Notes on a helical binder for NusB: reading side-chain chemistry at an interface

The target is NusB, a transcription antitermination protein, here from Actinomycetaceae. The site poses two chemical problems at once. Part of it is strongly basic and calls for acidic partners, while a neighboring part is small and nonpolar and calls for greasy side chains that fit closely. A binder has to serve both without spoiling either.

Target sequence: MSNEERTQQRRNNGRKGRSLQRQRALDVLYEADVRGAEHDLASLLEERSQLSPSQQPIQKYGQLIVSTYAEWADDVDSMIEAASPQWALARMSVVDRNLLRIGATELMYLDVPTAIVVKEITALVRDFSTDKAVGFTMGVLNRIAEIRSEETSGRDTSE

The basic residues at the site are the target's K16, R18 and K119. The nonpolar ones are P113, A115, I116 and V118, with the acids D111 and E120 and the polar N142 close by. The starting binder is an 87-residue minibinder that meets this surface with helix 1 and helix 3.

Starting binder: MSKDQEDLVFEVYDLIEEFEVEEVKQLDPNDPNSSEKIKEAVEEFKKKILKKYDLNESNKNTIKKEFEELLKDLLFLKKYLKEYKKR

In silico complex, binder last:
Amino acid sequence: MSNEERTQQRRNNGRKGRSLQRQRALDVLYEADVRGAEHDLASLLEERSQLSPSQQPIQKYGQLIVSTYAEWADDVDSMIEAASPQWALARMSVVDRNLLRIGATELMYLDVPTAIVVKEITALVRDFSTDKAVGFTMGVLNRIAEIRSEETSGRDTSE
Amino acid sequence: MSKDQEDLVFEVYDLIEEFEVEEVKQLDPNDPNSSEKIKEAVEEFKKKILKKYDLNESNKNTIKKEFEELLKDLLFLKKYLKEYKKR
């Protein structure tokens, strides 16, 4: 077993269910990002959804994340930048920005509670990025949730 | 281990995650009885799942550990929501 296979196997062994599907969504978004193929994200998702002899496909919940992001990408990216005014998406690591895209998509469109999104995304940041990125990504996700809360109920502020 | 067992385990994980989402949505972190309510809900859900799904002994033990982690996660999320909301 090669060192790369051992490392990938160790990264995947602890995750199941929707946590694994978030990781699979990261794999797809990461590939699209490094290839400069974000405009072909639907085609890449379809390819990665098919059964293959060498790897498990992205499944229903991961497909939902990626397809929802692909549909609303401009709104999601704009929200991340609004929540991170000192750090443009282009300056973030490929892993960090795509985990934020997953988390923001879940917060904005998939009705996942903020506490669950923060827990799940920061666990992936810790495994695939740096410890410094954990606080950063947590802060951005919490800020997105605050902005959305203000938009849905902020008009009701009493004078 | 049969393919049926692997399919049952995948379905159970999906149900556990749906349960977690619904519990967090309904959670009142300032209710002094919320921890007890969470424990009771998780135990009732665990009983239903283990009764409904014909899991072999190895997978039953794995799923029982997942319910222990679910409870720990929900209690942690309660504390997080209480602290974050006040800050």

Its helix 1 offers Y13, D14, E17, E20, V21, V24 and K25 to the target, and its helix 3 offers D73, L77, Y80, L81 and Y84. The structures are computed, and so is every verdict on binding, which rests on how a structure prediction model rates the interface; nothing here is measured.

The first candidate carries two edits, K25R on helix 1 and F76W on helix 3, and it is predicted to improve binding over the parent, which is the starting design. In the parent, K25 forms a salt bridge with the target's D111 and rests against P113, while F76 has no steady contact. R25 keeps the salt bridge and adds a hydrogen bond to the backbone of D111, though it leaves P113. W76 now lies against the target's K119. Binder residues L77 and Y80 also gain contacts, with I116 and V118. Arginine's ability to pair charge and hydrogen bond together may help, but the two edits arrive together and the credit can't be divided. Both are carried forward.

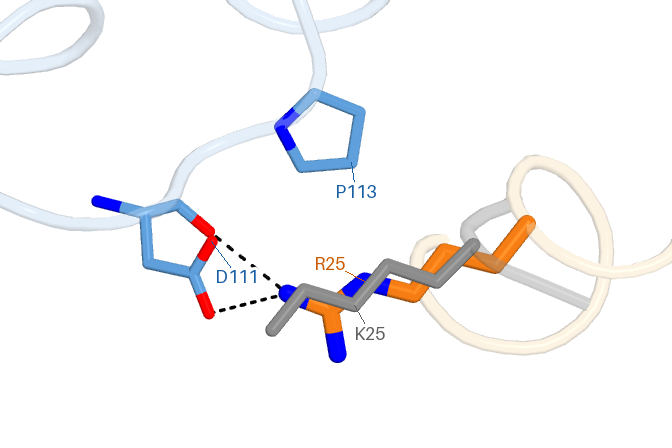
K25R on the binder, with the old side chain in gray, the new one in orange, and the target's D111 and P113 in blue. These views use one predicted model apiece and draw its polar contacts as dashes; the description keeps to bonds found in a majority of the models.

The next candidate has one edit, V21E on helix 1, and by the model it is more likely to bind than the parent. V21 sits against the target's P113 and I116. E21 stays against P113 and forms a salt bridge with the target's R18, and the binder's R25 touches P113 again. A plausible reason is the new pairing of opposite charges, which valine can't offer. V21E joins the parent.

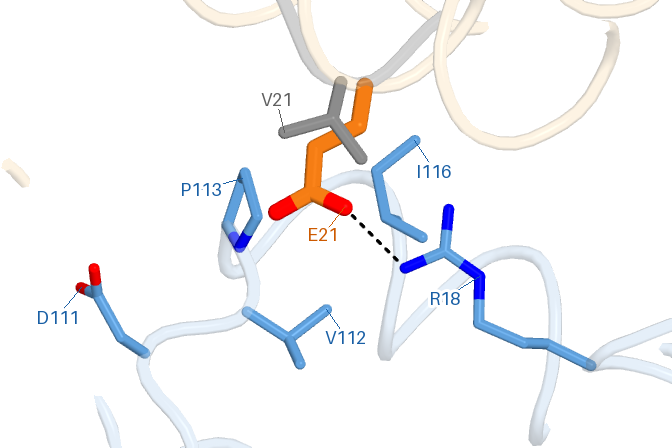
V21E on the binder, with the target's R18, D111, V112, P113 and I116.

Now take S2P, in the loop at the start of the binder. In silico this candidate performs about the same as the parent. Neither S2 nor P2 has a steady contact with the target, which fits the flat result. The parent stays as it is.

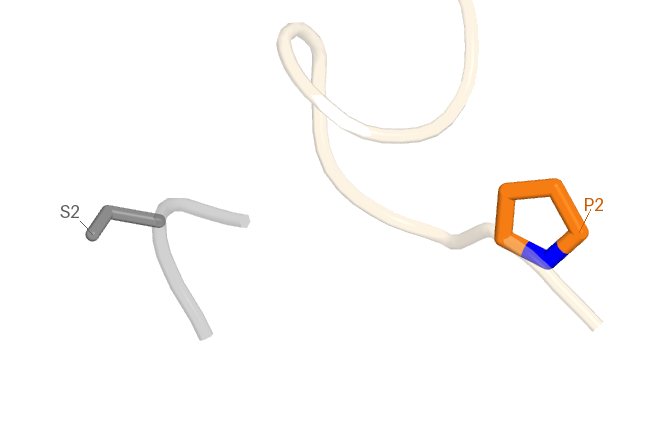
S2P, with the old binder laid onto the new pose; no target residue is close enough to be drawn.

V24W is an edit on helix 1, and the candidate underperforms the parent in silico by a wide margin. V24 rests against the target's P113 and I116. With W24 the model no longer settles on a placement it trusts, so no new contacts can be read. The likely problem is size, since tryptophan is far bulkier than valine. The edit is dropped.

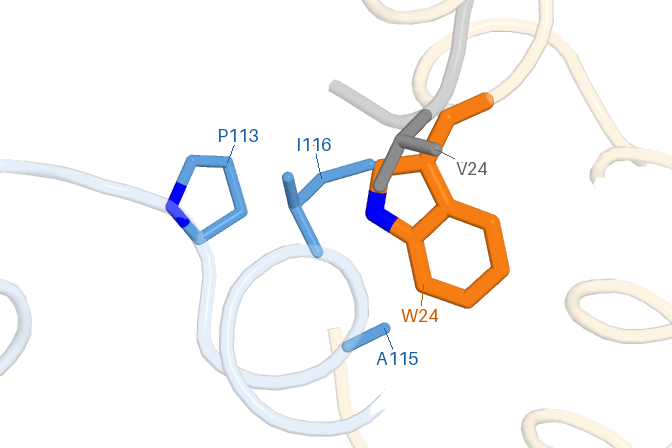
V24W on the binder, with the target's P113, A115 and I116.

L81F, on helix 3, is predicted to impair binding severely. In the parent, L81 lies against the target's A115. For F81 the model again gives no placement that can be relied on. Phenylalanine's ring is larger than leucine's side chain and may not fit here. The parent keeps L81.

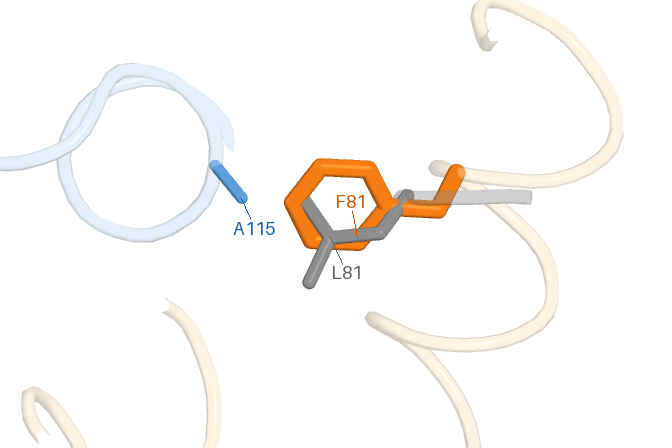
L81F on the binder, with the target's A115.

E17N, on helix 1, gives a candidate that is less likely to bind than the parent, by the model. E17 is busy: it forms a salt bridge with the target's R18, hydrogen-bonds to S19 and to the backbone of R18 and S19, and touches G17, all despite lying near the like charge of the target's E120. N17 keeps only the hydrogen bond to the backbone of R18 and some contact with that residue. Asparagine is neutral, so the loss of the charge pair is a reasonable explanation. The edit isn't kept.

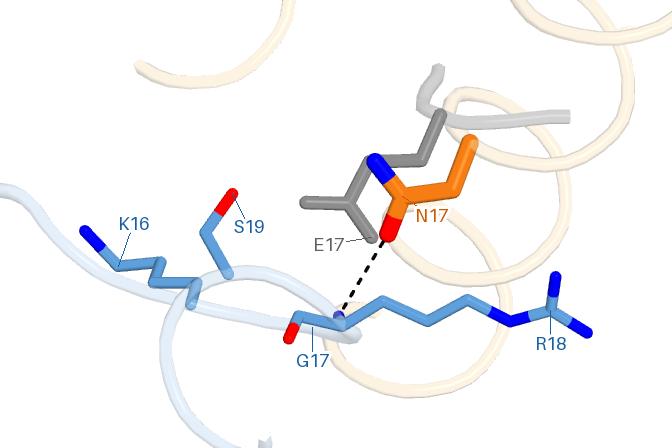
E17N on the binder, with the target's K16, G17, R18 and S19.

The next candidate changes two neighbors on helix 1, E20I and E21I, and is predicted to impair binding. E20 forms a salt bridge with the target's K119 and touches I116; I20 retains only the I116 contact. E21 gives up its salt bridge with R18, and I21 touches both P113 and I116. Elsewhere, the binder's E17 loses its hydrogen bond to the backbone of R18, and R25 leaves P113. Two charge pairs vanish together, which may be the cost, but this candidate can't say which edit matters more. The parent stands.

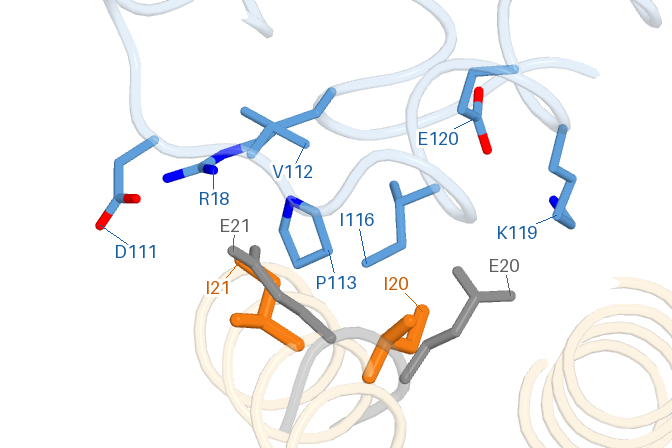
E20I and E21I on the binder, with the target's R18, D111, V112, P113, I116, K119 and E120.

With E21P, in the same stretch of helix 1, the candidate falls far below the parent in silico. E21's salt bridge with the target's R18 and its contact with P113 have no readable replacement, because the model finds no trustworthy placement. Proline fits poorly inside a helix, and that probably matters more here than any single lost contact. E21 remains.

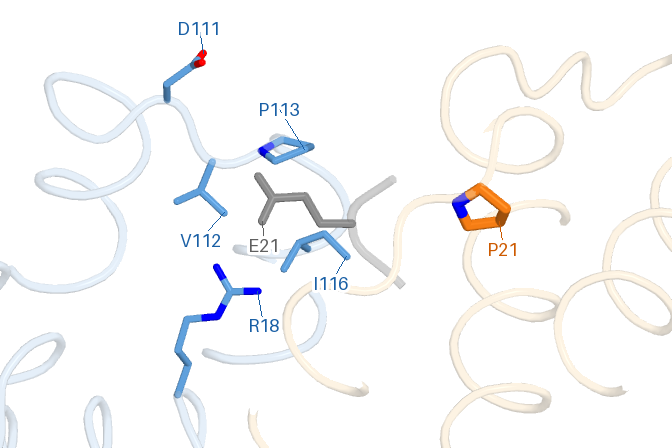
E21P, with the variant laid onto the earlier design's pose, and the target's R18, D111, V112, P113 and I116.

Two helix 1 edits come next, E18Q and E21Y, and the candidate underperforms the parent in silico. E18 only grazes the target's R18, and Q18 has no steady contact. Y21 exchanges the salt bridge with R18 for a hydrogen bond, and it touches V112, P113 and I116. The binder's Y84 also reaches the target's M138. The contact list grows while the predicted binding falls, so the contacts don't explain this result. Neither edit is kept.

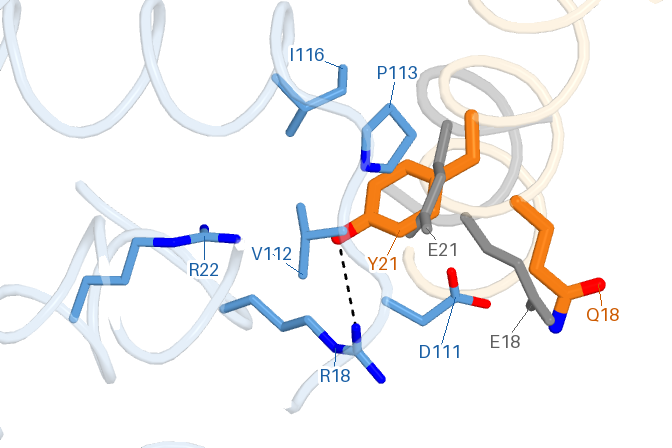
E18Q and E21Y on the binder, with the target's R18, R22, D111, V112, P113 and I116.

E21A tests the same position alone, and it too is predicted to impair binding. A21 still touches the target's P113 but has no salt bridge with R18. Alanine offers neither charge nor much nonpolar surface, which probably accounts for the drop. The parent keeps E21.

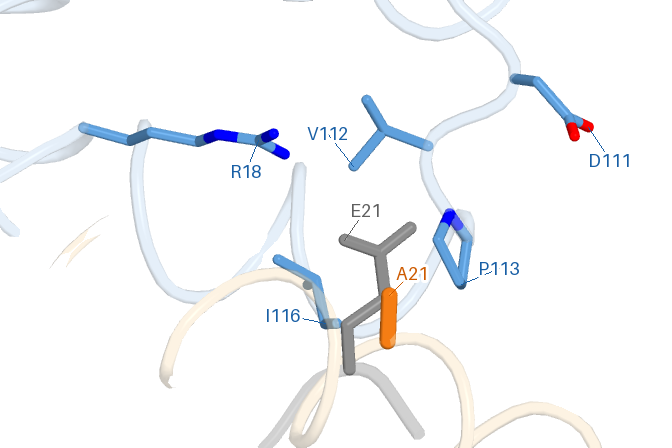
E21A on the binder, with the target's R18, D111, V112, P113 and I116.

The next candidate pairs E17D on helix 1 with T62E on helix 3, and it outperforms the parent in silico. D17 keeps the hydrogen bond to the backbone of the target's R18 and its contact with that residue, but gives up E17's own salt bridge and its bonds to S19. It is also no longer listed as crowding E120. T62 has no steady contact, whereas E62 forms a salt bridge with the target's K16. The binder's D14 now pairs with R18 as well. An added acid facing a lysine is a sensible reason for the gain, though the two edits aren't separated. Both enter the parent.

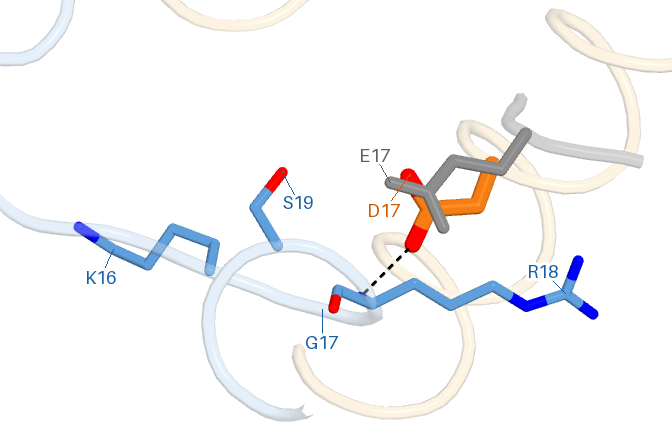
E17D on the binder, with the target's K16, G17, R18 and S19.

E62Y and K79D, both on helix 3, make a candidate that is far less likely to bind than the parent, by the model. Y62 replaces the salt bridge to the target's K16 with a hydrogen bond and a contact. Position 79 has no steady contact before or after. The whole pose shifts: the binder's E66 now pairs with K16, while D14 loses its salt bridge with R18. The contacts don't account for so large a drop, and neither edit can be singled out. Both are left behind.

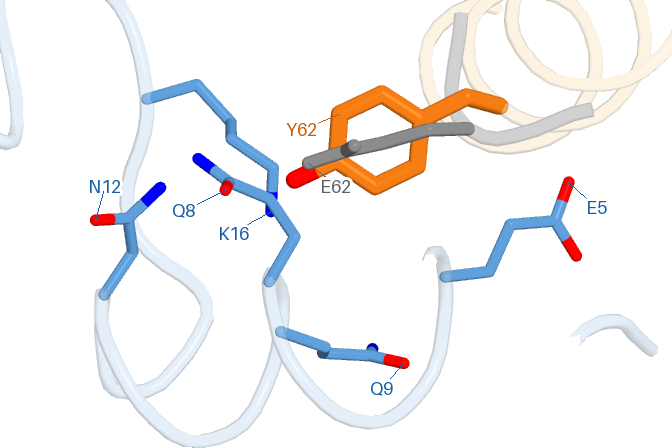
E62Y on the binder, with the target's E5, Q8, Q9, N12 and K16.

Y13L and V24L, both on helix 1, are together predicted to impair binding severely. In the parent, Y13 lies against the target's K16, and V24 against P113 and I116. The model can't place either leucine with confidence. Leucine has no aromatic ring to offer K16, and it is shaped differently from valine, so either change might contribute. The parent keeps Y13 and V24.

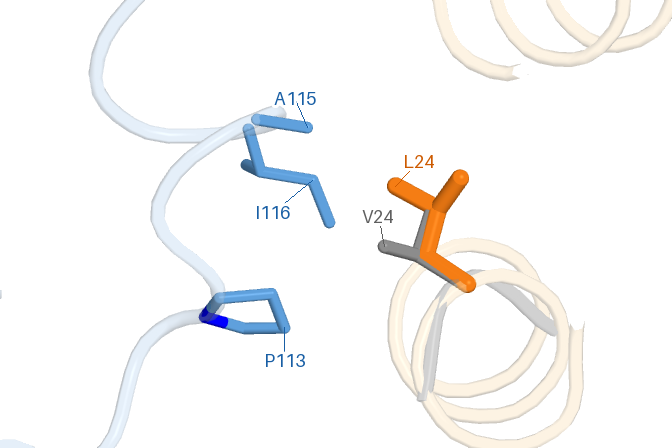
V24L, with the variant laid onto the earlier design's pose, and the target's P113, A115 and I116.

Helix 3 is edited again with E62V and Y80Q, and the candidate falls far short of the parent in silico. V62 loses the salt bridge with the target's K16. Y80 touches A115 and V118 and hydrogen-bonds to N142, while Q80 has no steady contact at all. The pose shifts, E66 picks up K16, and the binder's E20 is no longer close to E120. Glutamine lacks the aromatic surface that tyrosine lays on the nonpolar residues, a likely part of the loss, but the edits come as a pair. Neither is adopted.

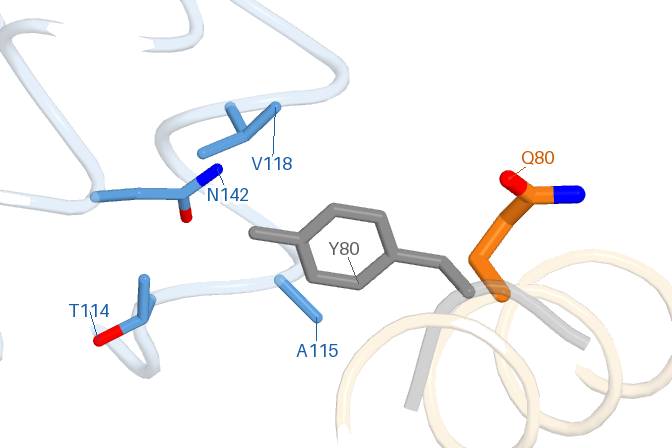
Y80Q on the binder, with the target's T114, A115, V118 and N142.

F10M on helix 1 and L77F on helix 3 form the next candidate, and it is predicted to bind much less well than the parent. F10 makes only slight contact with the target's Q59, and M10 makes none that lasts. L77 touches A115, I116 and K119; F77 keeps K119 and gains V118 but loses the other two. The pose shifts, and with it go D14's salt bridge with R18, R25's contact with P113 and W76's contact with K119. The bulkier ring at 77 may be what displaces the helix, although F10M isn't ruled out. The parent is unchanged.

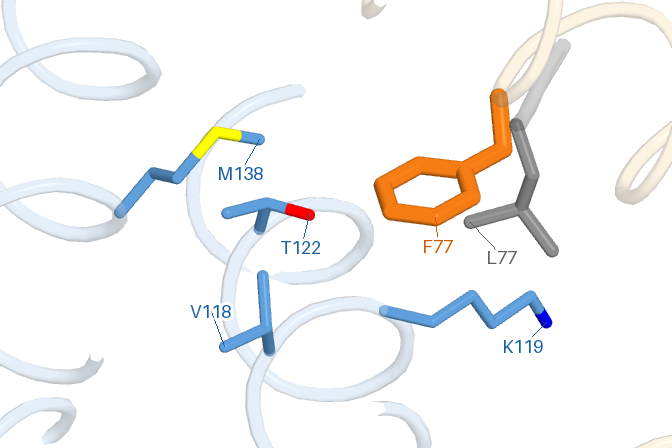
L77F, with the old binder laid onto the new pose, and the target's V118, K119, T122 and M138.

E21I now appears alone on helix 1, and this candidate is more likely to bind than the parent, by the model. I21 touches the target's P113 and I116, as E21 does, but it gives up the salt bridge with R18, and R25 leaves P113. The gain comes despite a shorter contact list. Isoleucine's nonpolar side chain probably suits P113 and I116 well enough to repay the lost charge pair. The same edit fails alongside E20I, which casts suspicion on E20I, though that parent also lacks D17 and E62. I21 is carried forward.

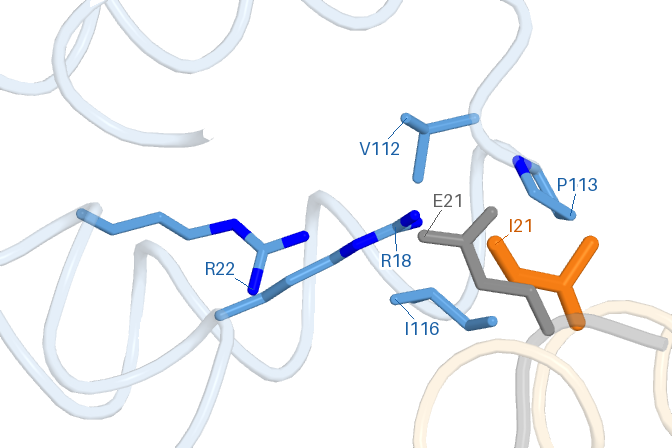
E21I on the binder, with the target's R18, R22, V112, P113 and I116.

K46L sits on helix 2, and the candidate is predicted to impair binding. Neither K46 nor L46 has a steady contact with the target, and the only listed change is that the binder's K86 now touches the target's E146. The contacts don't explain the loss. K46 stays.

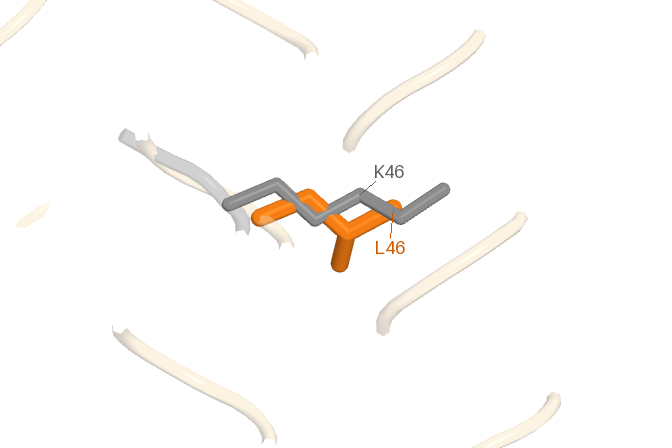
K46L on the binder; no target residue is close enough to be drawn.

I21F on helix 1 and Y84N on helix 3 give a candidate that underperforms the parent in silico by a large margin. F21 holds on to the target's P113 and I116 and adds V112. Y84 rests against N142, which N84 just brushes. The binder's R25 also loses its hydrogen bond to the backbone of D111. Asparagine is smaller than tyrosine and has no ring, which may weaken that end of helix 3, but the pair leaves the blame unassigned. Both edits are dropped.

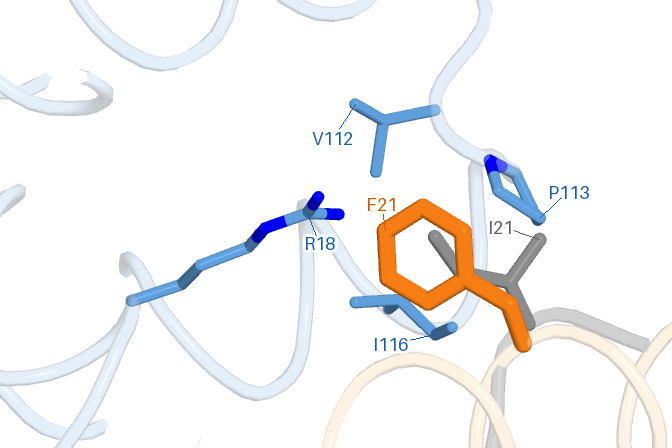
I21F on the binder, with the target's R18, V112, P113 and I116.

The best design overall is therefore the parent that gained E21I. It differs from the start by E17D, V21I, K25R, T62E and F76W, and it is predicted to bind far better than the starting design.

Final binder: MSKDQEDLVFEVYDLIDEFEIEEVRQLDPNDPNSSEKIKEAVEEFKKKILKKYDLNESNKNEIKKEFEELLKDLLWLKKYLKEYKKR

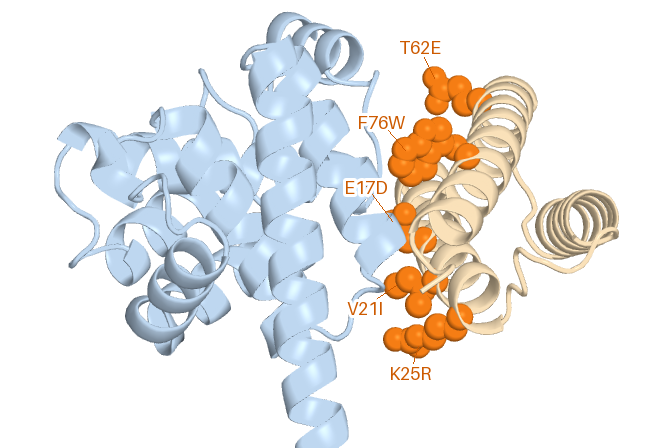
The whole final complex, with the target in pale blue, the binder in pale orange, and the side chains that differ from the start as orange spheres.

What does this target want from a binder? The predictions favor acids facing its basic residues. In the final model, D14, D17 and E18 serve the target's R18, E62 and E66 serve K16, and E20 and D73 serve K119. At 17 an acid looks preferable to asparagine, while aspartate's edge over glutamate is untested apart from T62E. Glutamate looks worth keeping at 20 and 62, though the edits that remove it always come with others. The target's D111 wants the opposite charge, and R25 supplies it, with the gain shared with W76.

The nonpolar patch favors side chains of the right size. At 21, isoleucine beats glutamate, which itself beats the original valine; alanine and proline do worse than glutamate, and tyrosine and phenylalanine appear only in paired edits that fail. Valine at 24 and leucine at 81 are best left alone, since a larger aromatic at either is predicted to be very costly. L77 and Y80 also look worth keeping, on less separate evidence, as do Y13 and Y84.

The things to avoid are proline within helix 1, bulk against P113, A115 and I116, and the removal of acids that face lysine or arginine without a good nonpolar fit in return. Two cautions remain. A longer contact list doesn't guarantee better predicted binding, as E18Q with E21Y shows. And a position far from the target isn't automatically free to change: S2P makes no difference, but K46L is predicted to do harm.